# Mutating a minibinder against a Pseudomonas glycine cleavage repressor

The target is the glycine cleavage system transcriptional repressor from Pseudomonas.

Target sequence: MVRSATLESRPEALPYVAYVSSAYRPDIINELCQFFIDHNVELENLICDTYQAPQTGGTMLNATFTVTLPAGTQISWLRDQFLDFADALNLDALIEPWRPQAPM

Starting binder: NSISSGEILSRLTIHMEGDRGFLPIESSLPEGATPEQAEEIAAIDESMIRVGIAYVERDLARREARANQ

Predicted complex (target, then binder):
């Protein structure tokens, strides 16, 4: 719940949001954790929902990671690494700058 | 048409604050859930909690290791 007040730019913080969707498997979050730890990406917040797909009856997962990238990160390189990682695991994923907009 | 229509079964939230993490989890059984569905949801919840705790511990340990360089 408590996600910080949105403030003016902070010189050393690079806040990003990663969205992941997939059929549920128990190891998905652990695999993403490993990727973020290996790249010095710090977790700020995670919202992970499981739900049943009405068409298939299968269990699905949506995860939203709010993370901080280290200063000096080559953003386009990290994004490409993340998308390649997700693709290799058959995850539907993207990562983008966090923007102050209407909270969910 | 483009409406997301899944019913949320479980929500794990992790919030990191300083040197601590909070991990609330919420679950709902769908209306008319069978015992088999209830067991599956419970197994998912247990797995998500376990993985979430491990993630928090690893992230905090990594932060501590960096501070001690």
């Amino acid at each position: 719940m408590v996600r910080s007040a949105t403030l003016e730019s902070r010189p050393e913080a690079l806040p990003y949001v990663a969205y992941v969707s997939s059929a549920y498997r128990p190891d998905i979050i652990n695999e993403l954790c490993q990727f973020f730890i290996d790249h010095n990406v710090e977790l700020e917040n995670l919202i992970c929902d499981t739900y049943q797909a009405p068409q298939t009856g299968g269990t699905m997962l949506n995860a939203t990671f709010t993370v901080t990238l280290p200063a000096g990160t080559q953003i386009s390189w990290l994004r490409d690494q993340f998308l390649d990682f997700a693709d290799a695991l058959n995850l539907d994923a993207l990562i983008e700058p966090w923007r102050p907009q209407a909270p969910m | 048409n483009s409406i997301s229509s899944g019913e949320i079964l479980s929500r794990l939230t992790i919030h990191m604050e300083g040197d601590r993490g909070f991990l609330p989890i919420e679950s709902s059984l769908p209306e008319g859930a069978t015992p088999e569905q209830a067991e599956e949801i419970a197994a998912i919840d247990e797995s998500m909690i376990r993985v979430g705790i491990a993630y928090v511990e690893r992230d905090l340990a990594r932060r501590e290791a960096r501070a001690n360089q």

Every structure and every effect on binding described here is a computer prediction rather than a measurement.

## Round 1: Positions 5, 7 and 47

The first variant combines S to P at position 5, E to A at 7 and S to R at 47. Its predicted binding is judged far worse than that of the parent sequence, the best design so far.

The original residues only graze the target. Now the binder docks differently: P5 and R47 find no stable partner, and A7 meets the target's L7. Such faint original contacts do not explain the move.

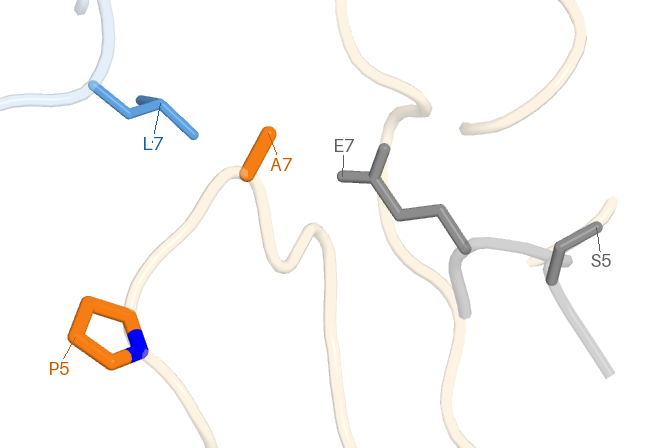
E to A at 7 and S to P at 5 near the target's L7, with the old binder laid onto the new pose (old side chains gray, new ones orange, target blue). These views use one predicted model apiece and draw its polar contacts as dashes; the text goes by what most predictions agree on, which may be fewer bonds.

## Round 2: Positions 7 and 58

E to A at position 7, paired with R to E at 58, is likely to be very detrimental to binding.

In the parent sequence, the binder's helix uses R58 to hydrogen bond with the target's N30 and Q34 and lean against C33 and I37. The variant docks elsewhere, with neither new residue engaged. Shortening R58 and reversing its charge may remove an anchor this design depends on.

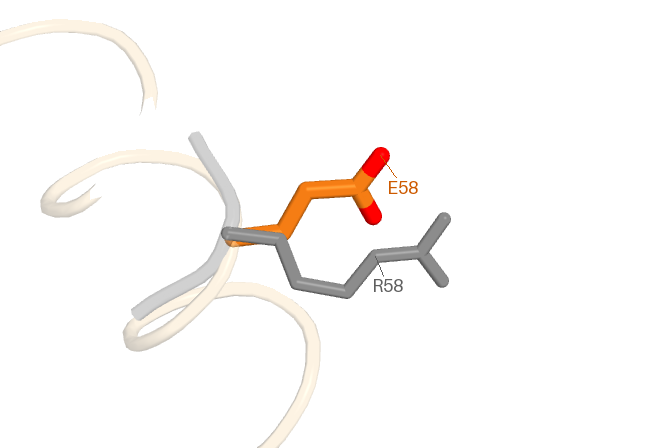
R to E at 58, with the old binder laid onto the new pose and no target residue close enough to draw.

## Round 3: Positions 8 and 55

Should I to Y at position 8 and Y to L at 55 be adopted, the target is expected to be held more weakly.

Binder position 8 touches the target's D49 either way. L55 keeps tyrosine's contacts with the target's C33 and L43 but misses F65, suggesting that this hydrophobic patch needs a larger side chain. The binder's D59 and R62 also each lose a hydrogen bond to the target's backbone.

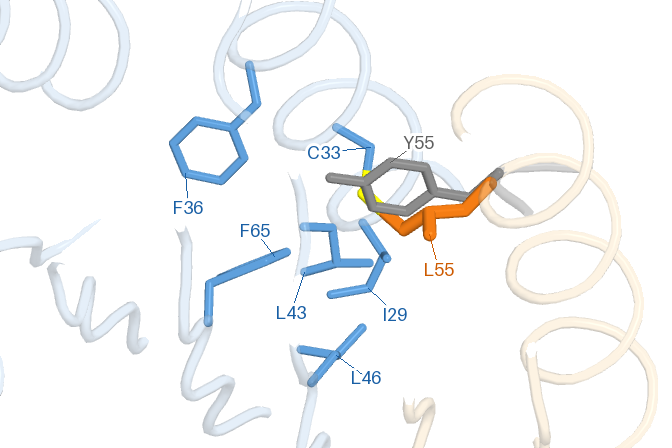
Y to L at 55 among the target's I29, C33, F36, L43, L46 and F65.

## Round 4: Positions 40 and 44

Checked computationally, E to M at position 40 with I to Q at 44 looks like a major downgrade.

The binder's E40 brushes the target's T59, while I44 rests against the ring of the target's Y24. Polar glutamine may suit that ring less well, but the variant has no reliable placement from which to check.

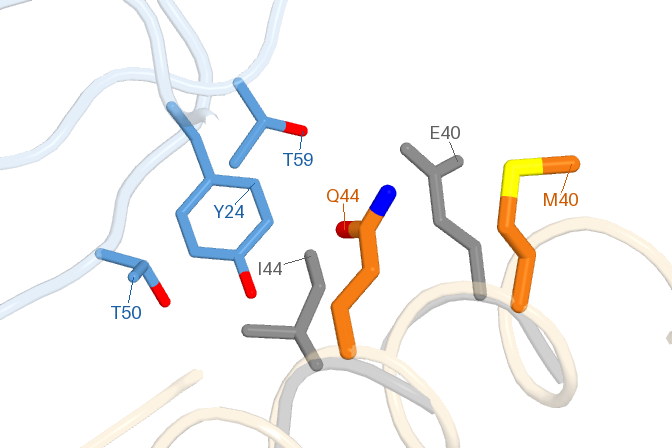
I to Q at 44 and E to M at 40, laid onto the earlier pose beside the target's Y24, T50 and T59.

## Round 5: Positions 7, 10 and 51

Together, E to A at position 7, S to N at 10 and V to A at 51 produce much looser predicted binding.

S10 sits in the binder's first strand, whose backbone pairs with the target's at T50. V51, on the helix, touches the target's I29 and N30. Both halves of the interface are thus altered at once, and with no convincing complex emerging, no single mutation can be blamed.

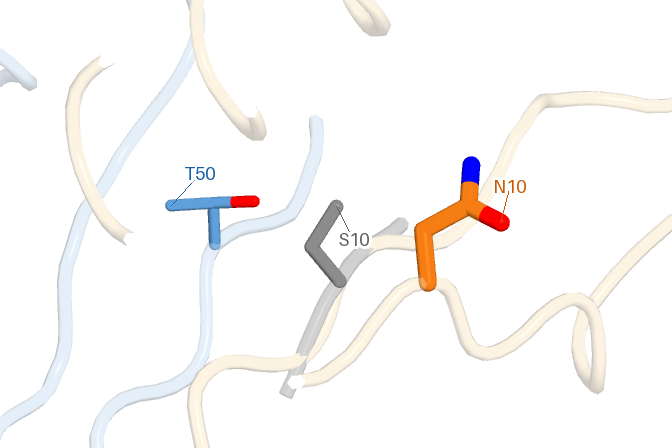
S to N at 10, laid onto the earlier pose beside the target's T50.

## Round 6: Positions 10, 47 and 66

This variant carries S to Y at position 10, S to I at 47 and R to K at 66. Its modelled binding is judged far worse.

Y10 preserves the backbone pairing with the target's T50 but drops a second hydrogen bond there, and K66 loses arginine's salt bridge to the target's E42. The binder's Y55, D59 and R62 shed contacts too. Some new hydrophobic contacts, including I47 against the target's P26, apparently cannot compensate.

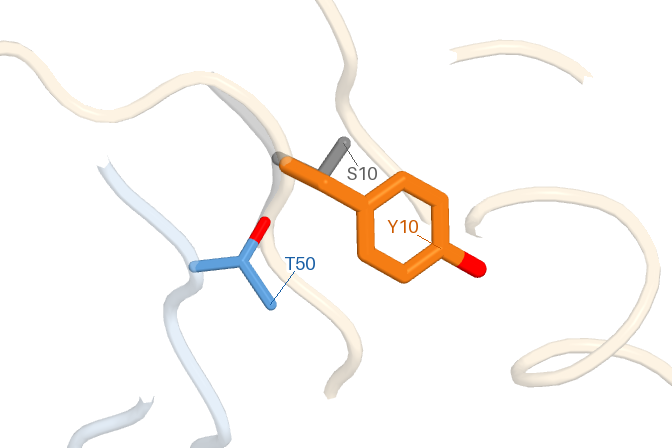
S to Y at 10 next to the target's T50.

## Round 7: Positions 10, 28 and 47

S to H at position 10, S to P at 28 and S to E at 47 are, as a set, likely to be detrimental to binding.

H10 keeps both bonds to the target's T50, and position 28 stays clear of the interface. As the pose shifts, E47 hydrogen bonds to the target's Y24 and the backbone of D27. It also brings its negative charge close to D27's, a repulsion that may outweigh those gains.

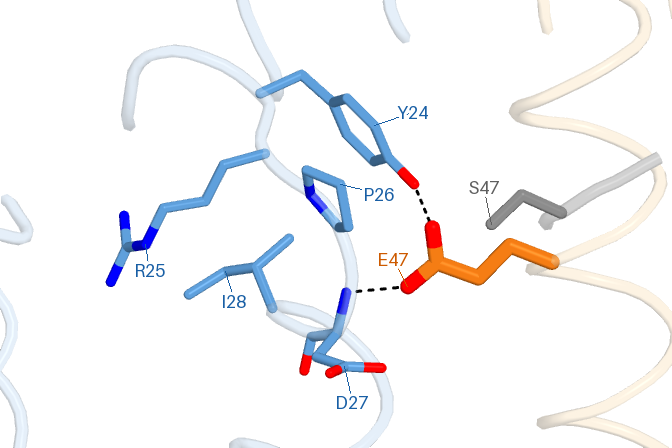
S to E at 47 beside the target's Y24, R25, P26, D27 and I28.

## Round 8: Positions 55 and 62

With Y to I at position 55 and R to K at 62, the predicted grip on the target weakens.

I55 reaches only the target's C33, giving up L43 and F65. The binder's R62 hydrogen bonds to the target's backbone at I37 and V41, whereas K62 manages just a bond to N40. Lysine keeps the charge but lacks arginine's broad fan of hydrogen bond donors, so either mutation could contribute.

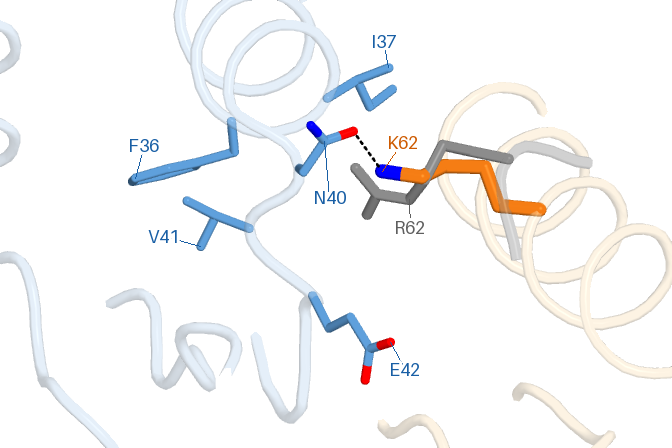
R to K at 62 beside the target's F36, I37, N40, V41 and E42.

## Round 9: Positions 7 and 9

E to D at position 7 with L to R at 9 looks, in the prediction, like a steep downgrade.

The binder's E7 has little contact to lose, but L9 pairs with the backbone of the target's T50 and lies across T50, Y51 and Q52. A charged arginine there is the more obvious suspect, although the variant cannot be placed with confidence.

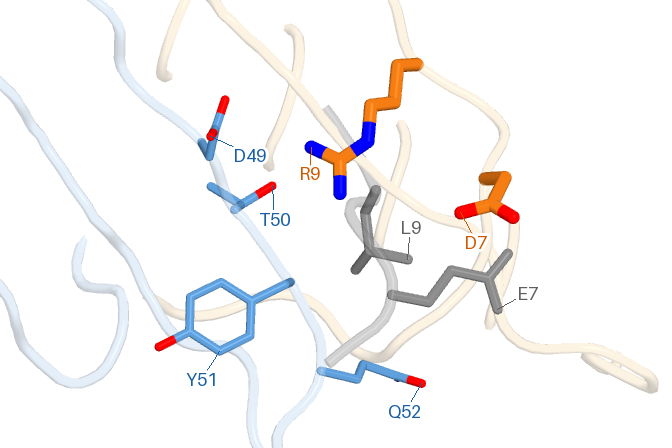
L to R at 9 and E to D at 7, laid onto the earlier pose along the target's D49 to Q52.

## Round 10: Positions 51, 62 and 63

V to L at position 51, plus R to E at both 62 and 63, produces far looser computed binding.

The larger leucine would have to fit against the target's I29 and N30. Both arginines hydrogen bond to the target's backbone and flank its acidic E42. Glutamates would probably forfeit those bonds and repel E42, which fits the absence of a dependable pose.

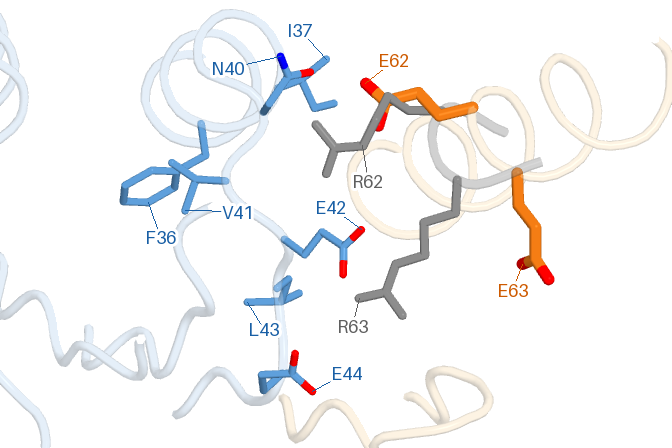
R to E at 62 and 63, laid onto the earlier pose near the target's I37, N40, V41, E42 and L43.

## Round 11: Positions 47, 51 and 59

Next come S to R at position 47, V to A at 51 and D to Q at 59. The variant's predicted binding is judged better, and it becomes the parent sequence.

R47 settles against the target's P26, and A51 still touches I29. Where D59 bonded to the target's L43 backbone, Q59 bonds to that of V41 and nestles against I37, E42 and L43. The binder's R63 gains a salt bridge to E42, while M48 and Y55 add hydrophobic contacts.

Removing an acid near the target's E42 plausibly helps, though the three mutations share the credit. R47 and A51 also appeared in rounds 1 and 5, so a poor combination need not rule out its members.

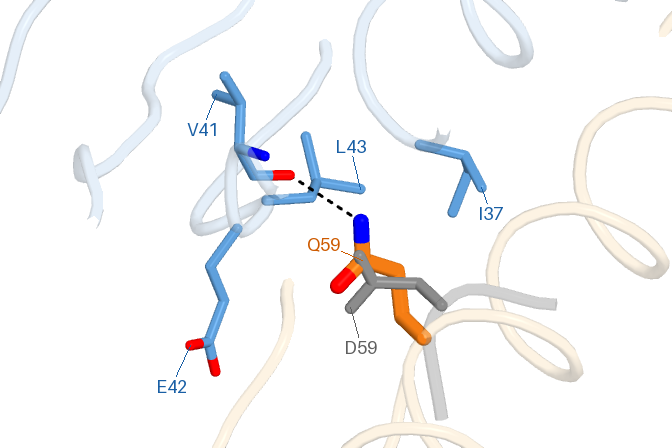
D to Q at 59 beside the target's I37, V41, E42 and L43.

## Round 12: Positions 7 and 55

E to A at position 7 with Y to F at 55 is likely to be neutral for binding, and the parent sequence stays.

A7 loses the backbone bond that E7 now makes with the target's Q52, and the binder's Q59 loses its bond to the target's V41. F55 misses the target's F65 but covers C33, I37 and L43. The tie suggests that the aromatic ring matters more than tyrosine's hydroxyl.

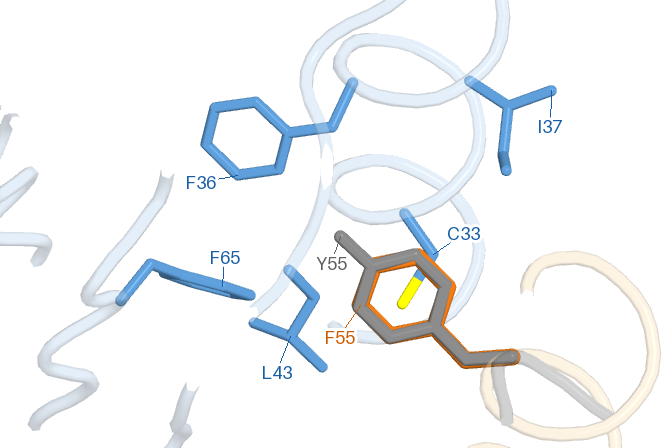
Y to F at 55 among the target's C33, F36, I37, L43 and F65.

## Round 13: Positions 7 and 58

Should E to A at position 7 and R to E at 58 be adopted now, the target is expected to be held more tightly. Both join the parent sequence.

The contacts do not explain this gain: A7 loses the backbone bond to the target's Q52, and E58 touches I37 but drops the bond to Q34. The same pair fared very badly in round 2. Perhaps round 11's mutations secure the helix well enough to make R58 dispensable.

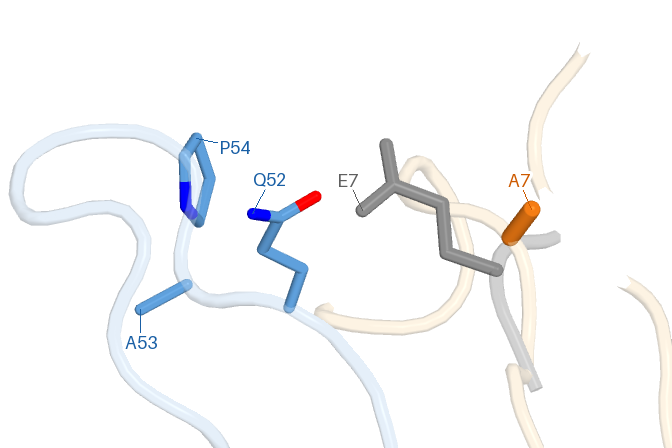
E to A at 7 beside the target's Q52, A53 and P54.

## Round 14: Positions 48, 63 and 66

Checked computationally, M to E at position 48, R to Q at 63 and R to M at 66 amount to a large downgrade.

The binder's M48 lies against the target's C48 and T50, an awkward place for a charge. The other two mutations remove both salt bridges to the target's E42. Either change could explain why no trustworthy complex appears.

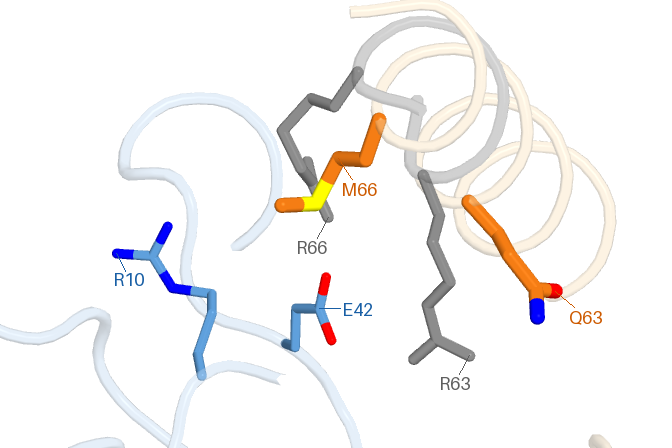
R to Q at 63 and R to M at 66, laid onto the earlier pose near the target's R10 and E42.

## Round 15: Positions 48 and 55

M to Y at position 48 with Y to V at 55 produces much looser predicted binding.

Y48 extends methionine's reach to the target's Y24 and I29 and hydrogen bonds to T50. V55, however, touches only the target's N30 and C33, abandoning I37, L43 and F65. The binder's S10, I14 and A51 lose contacts as well. Extra bulk at 48 does not seem to make up for the missing ring at 55.

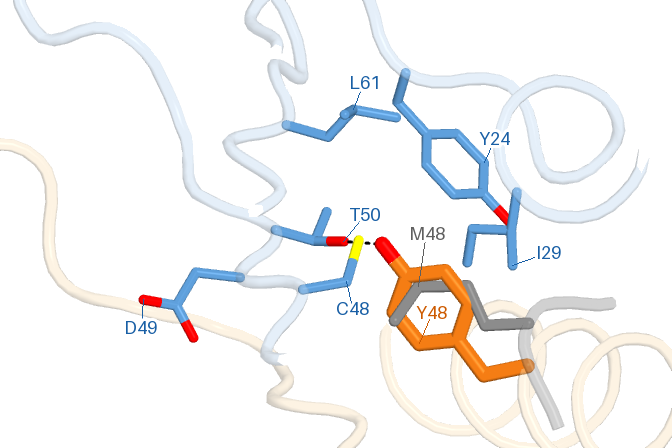
M to Y at 48 among the target's Y24, I29, C48, D49, T50 and L61.

## Round 16: Positions 12, 47 and 67

Here the mutations are L to A at position 12, R to K at 47 and A to Y at 67. Modelled binding is judged far worse.

A12 keeps its backbone bond to the target's C48, K47 adds a salt bridge to D27, and Y67 stays off the interface. Small gains and losses elsewhere hardly explain the drop. One possibility is that L12 helps support the binder's own fold.

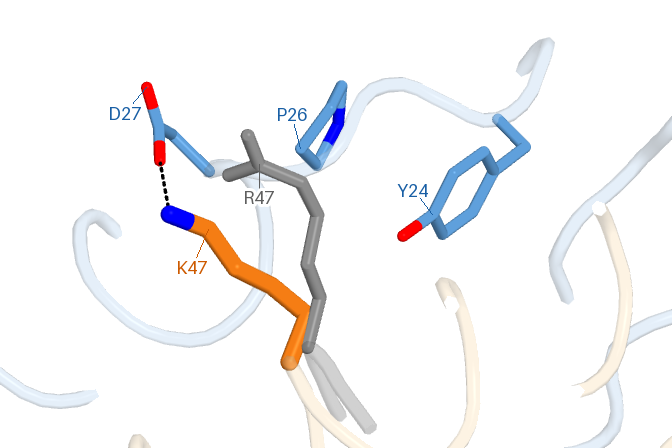
R to K at 47 beside the target's Y24, P26 and D27.

## Round 17: Positions 7, 10 and 66

A to G at position 7, S to F at 10 and R to A at 66 are together likely to be highly detrimental to binding.

The binder docks differently, losing S10's bonds to the target's T50 and R66's salt bridge to E42. Flexible glycine may also loosen the strand. As in round 6, a ring at 10 accompanies the loss of R66, so their effects remain entangled.

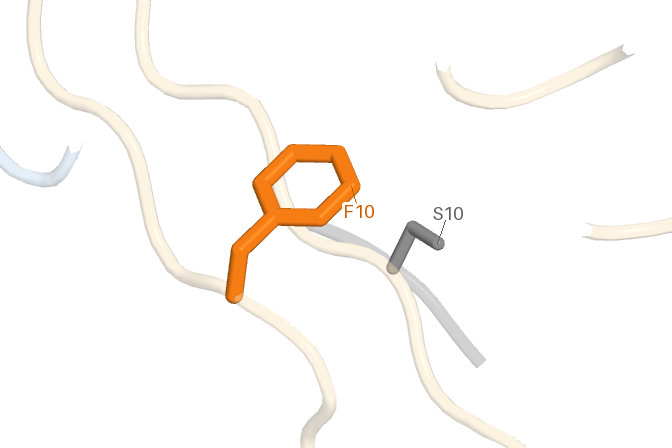
S to F at 10, with the old binder laid onto the new pose and no target residue near enough to draw.

## Round 18: Positions 8 and 15

With I to L at position 8 and H to T at 15, the target is expected to be held more tightly. Both mutations carry forward.

L8 touches the target's D49 just as isoleucine does. T15 hydrogen bonds to the target's N45, which H15 only skims in the parent sequence. The binder's A7 regains the backbone bond to the target's Q52, although I14 loses touch with L43. Threonine favors strands, so tidier pairing is a plausible explanation.

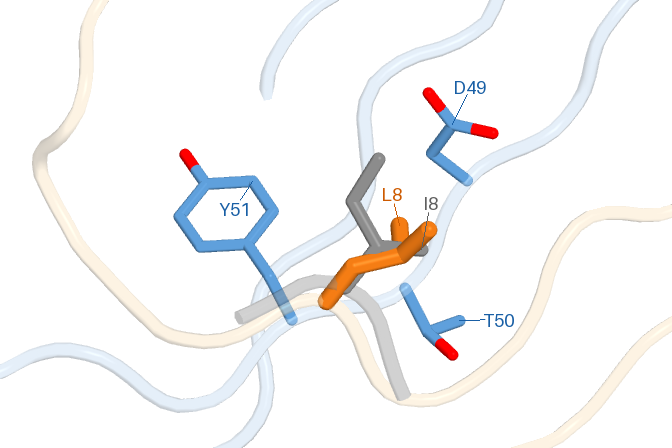
I to L at 8 beside the target's D49, T50 and Y51.

## Round 19: Positions 39 and 62

E to A at position 39 with R to M at 62 looks like a severe downgrade in the prediction.

The binder's E39 has no lasting target contact, whereas R62 hydrogen bonds to the target's N40 and I37 backbone. Methionine offers length but cannot donate those bonds, making it the likelier reason the variant finds no credible pose.

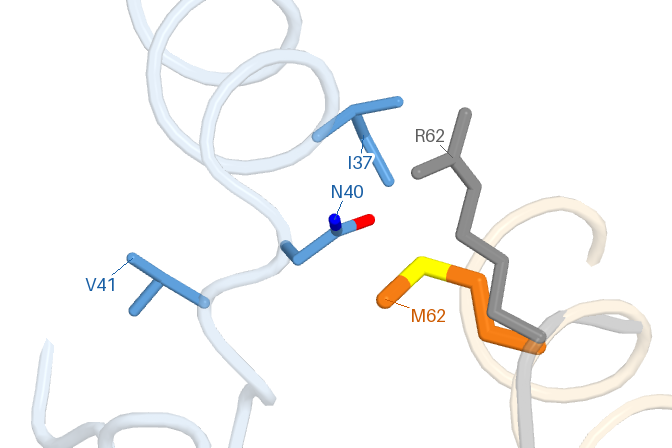
R to M at 62, laid onto the earlier pose near the target's I37, N40 and V41.

## What this target wants

The best design is the one from round 18, with the mutations of rounds 11 and 13 included. Its modelled interface is confident, and its predicted binding is far better than the starting binder's.

Final binder: NSISSGALLSRLTITMEGDRGFLPIESSLPEGATPEQAEEIAAIDERMIRAGIAYVEEQLARREARANQ

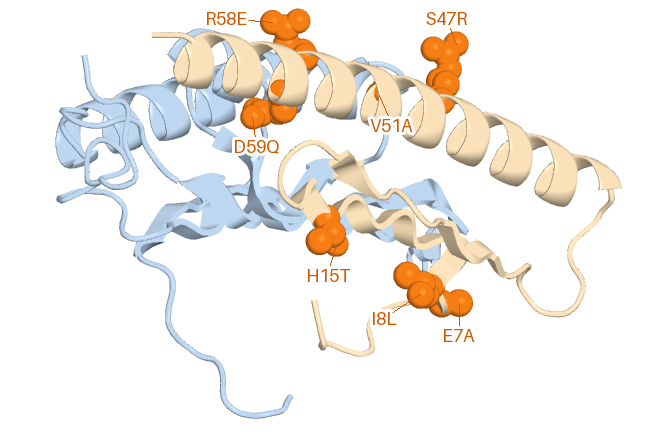
The whole final complex, with the target pale blue, the binder pale orange and side chains that differ from the start as orange spheres.

Since every round mixes mutations, preferences at single positions are inferences. The predictions favor a binder strand, positions 7 to 16, paired with the target's backbone from E44 to Q52. It does best with leucine at 9 and 12, a small serine at 10 and threonine at 15, while R11 forms a salt bridge to the target's D49.

On the binder's helix, they favor hydrophobic side chains at 44 and 48, room for a small one at 51, and an aromatic ring at 55 over the target's C33, I37 and L43. Neutral glutamine at 59 and arginines at 62, 63 and 66 suit the target's exposed backbone and acidic E42.

They disfavor aliphatic replacements at 55, losing those three arginines, charges at 9 or 48, and acids facing the target's D27 or E42. Position 58 depends on context: glutamate is favored there only once R47, A51 and Q59 are in place.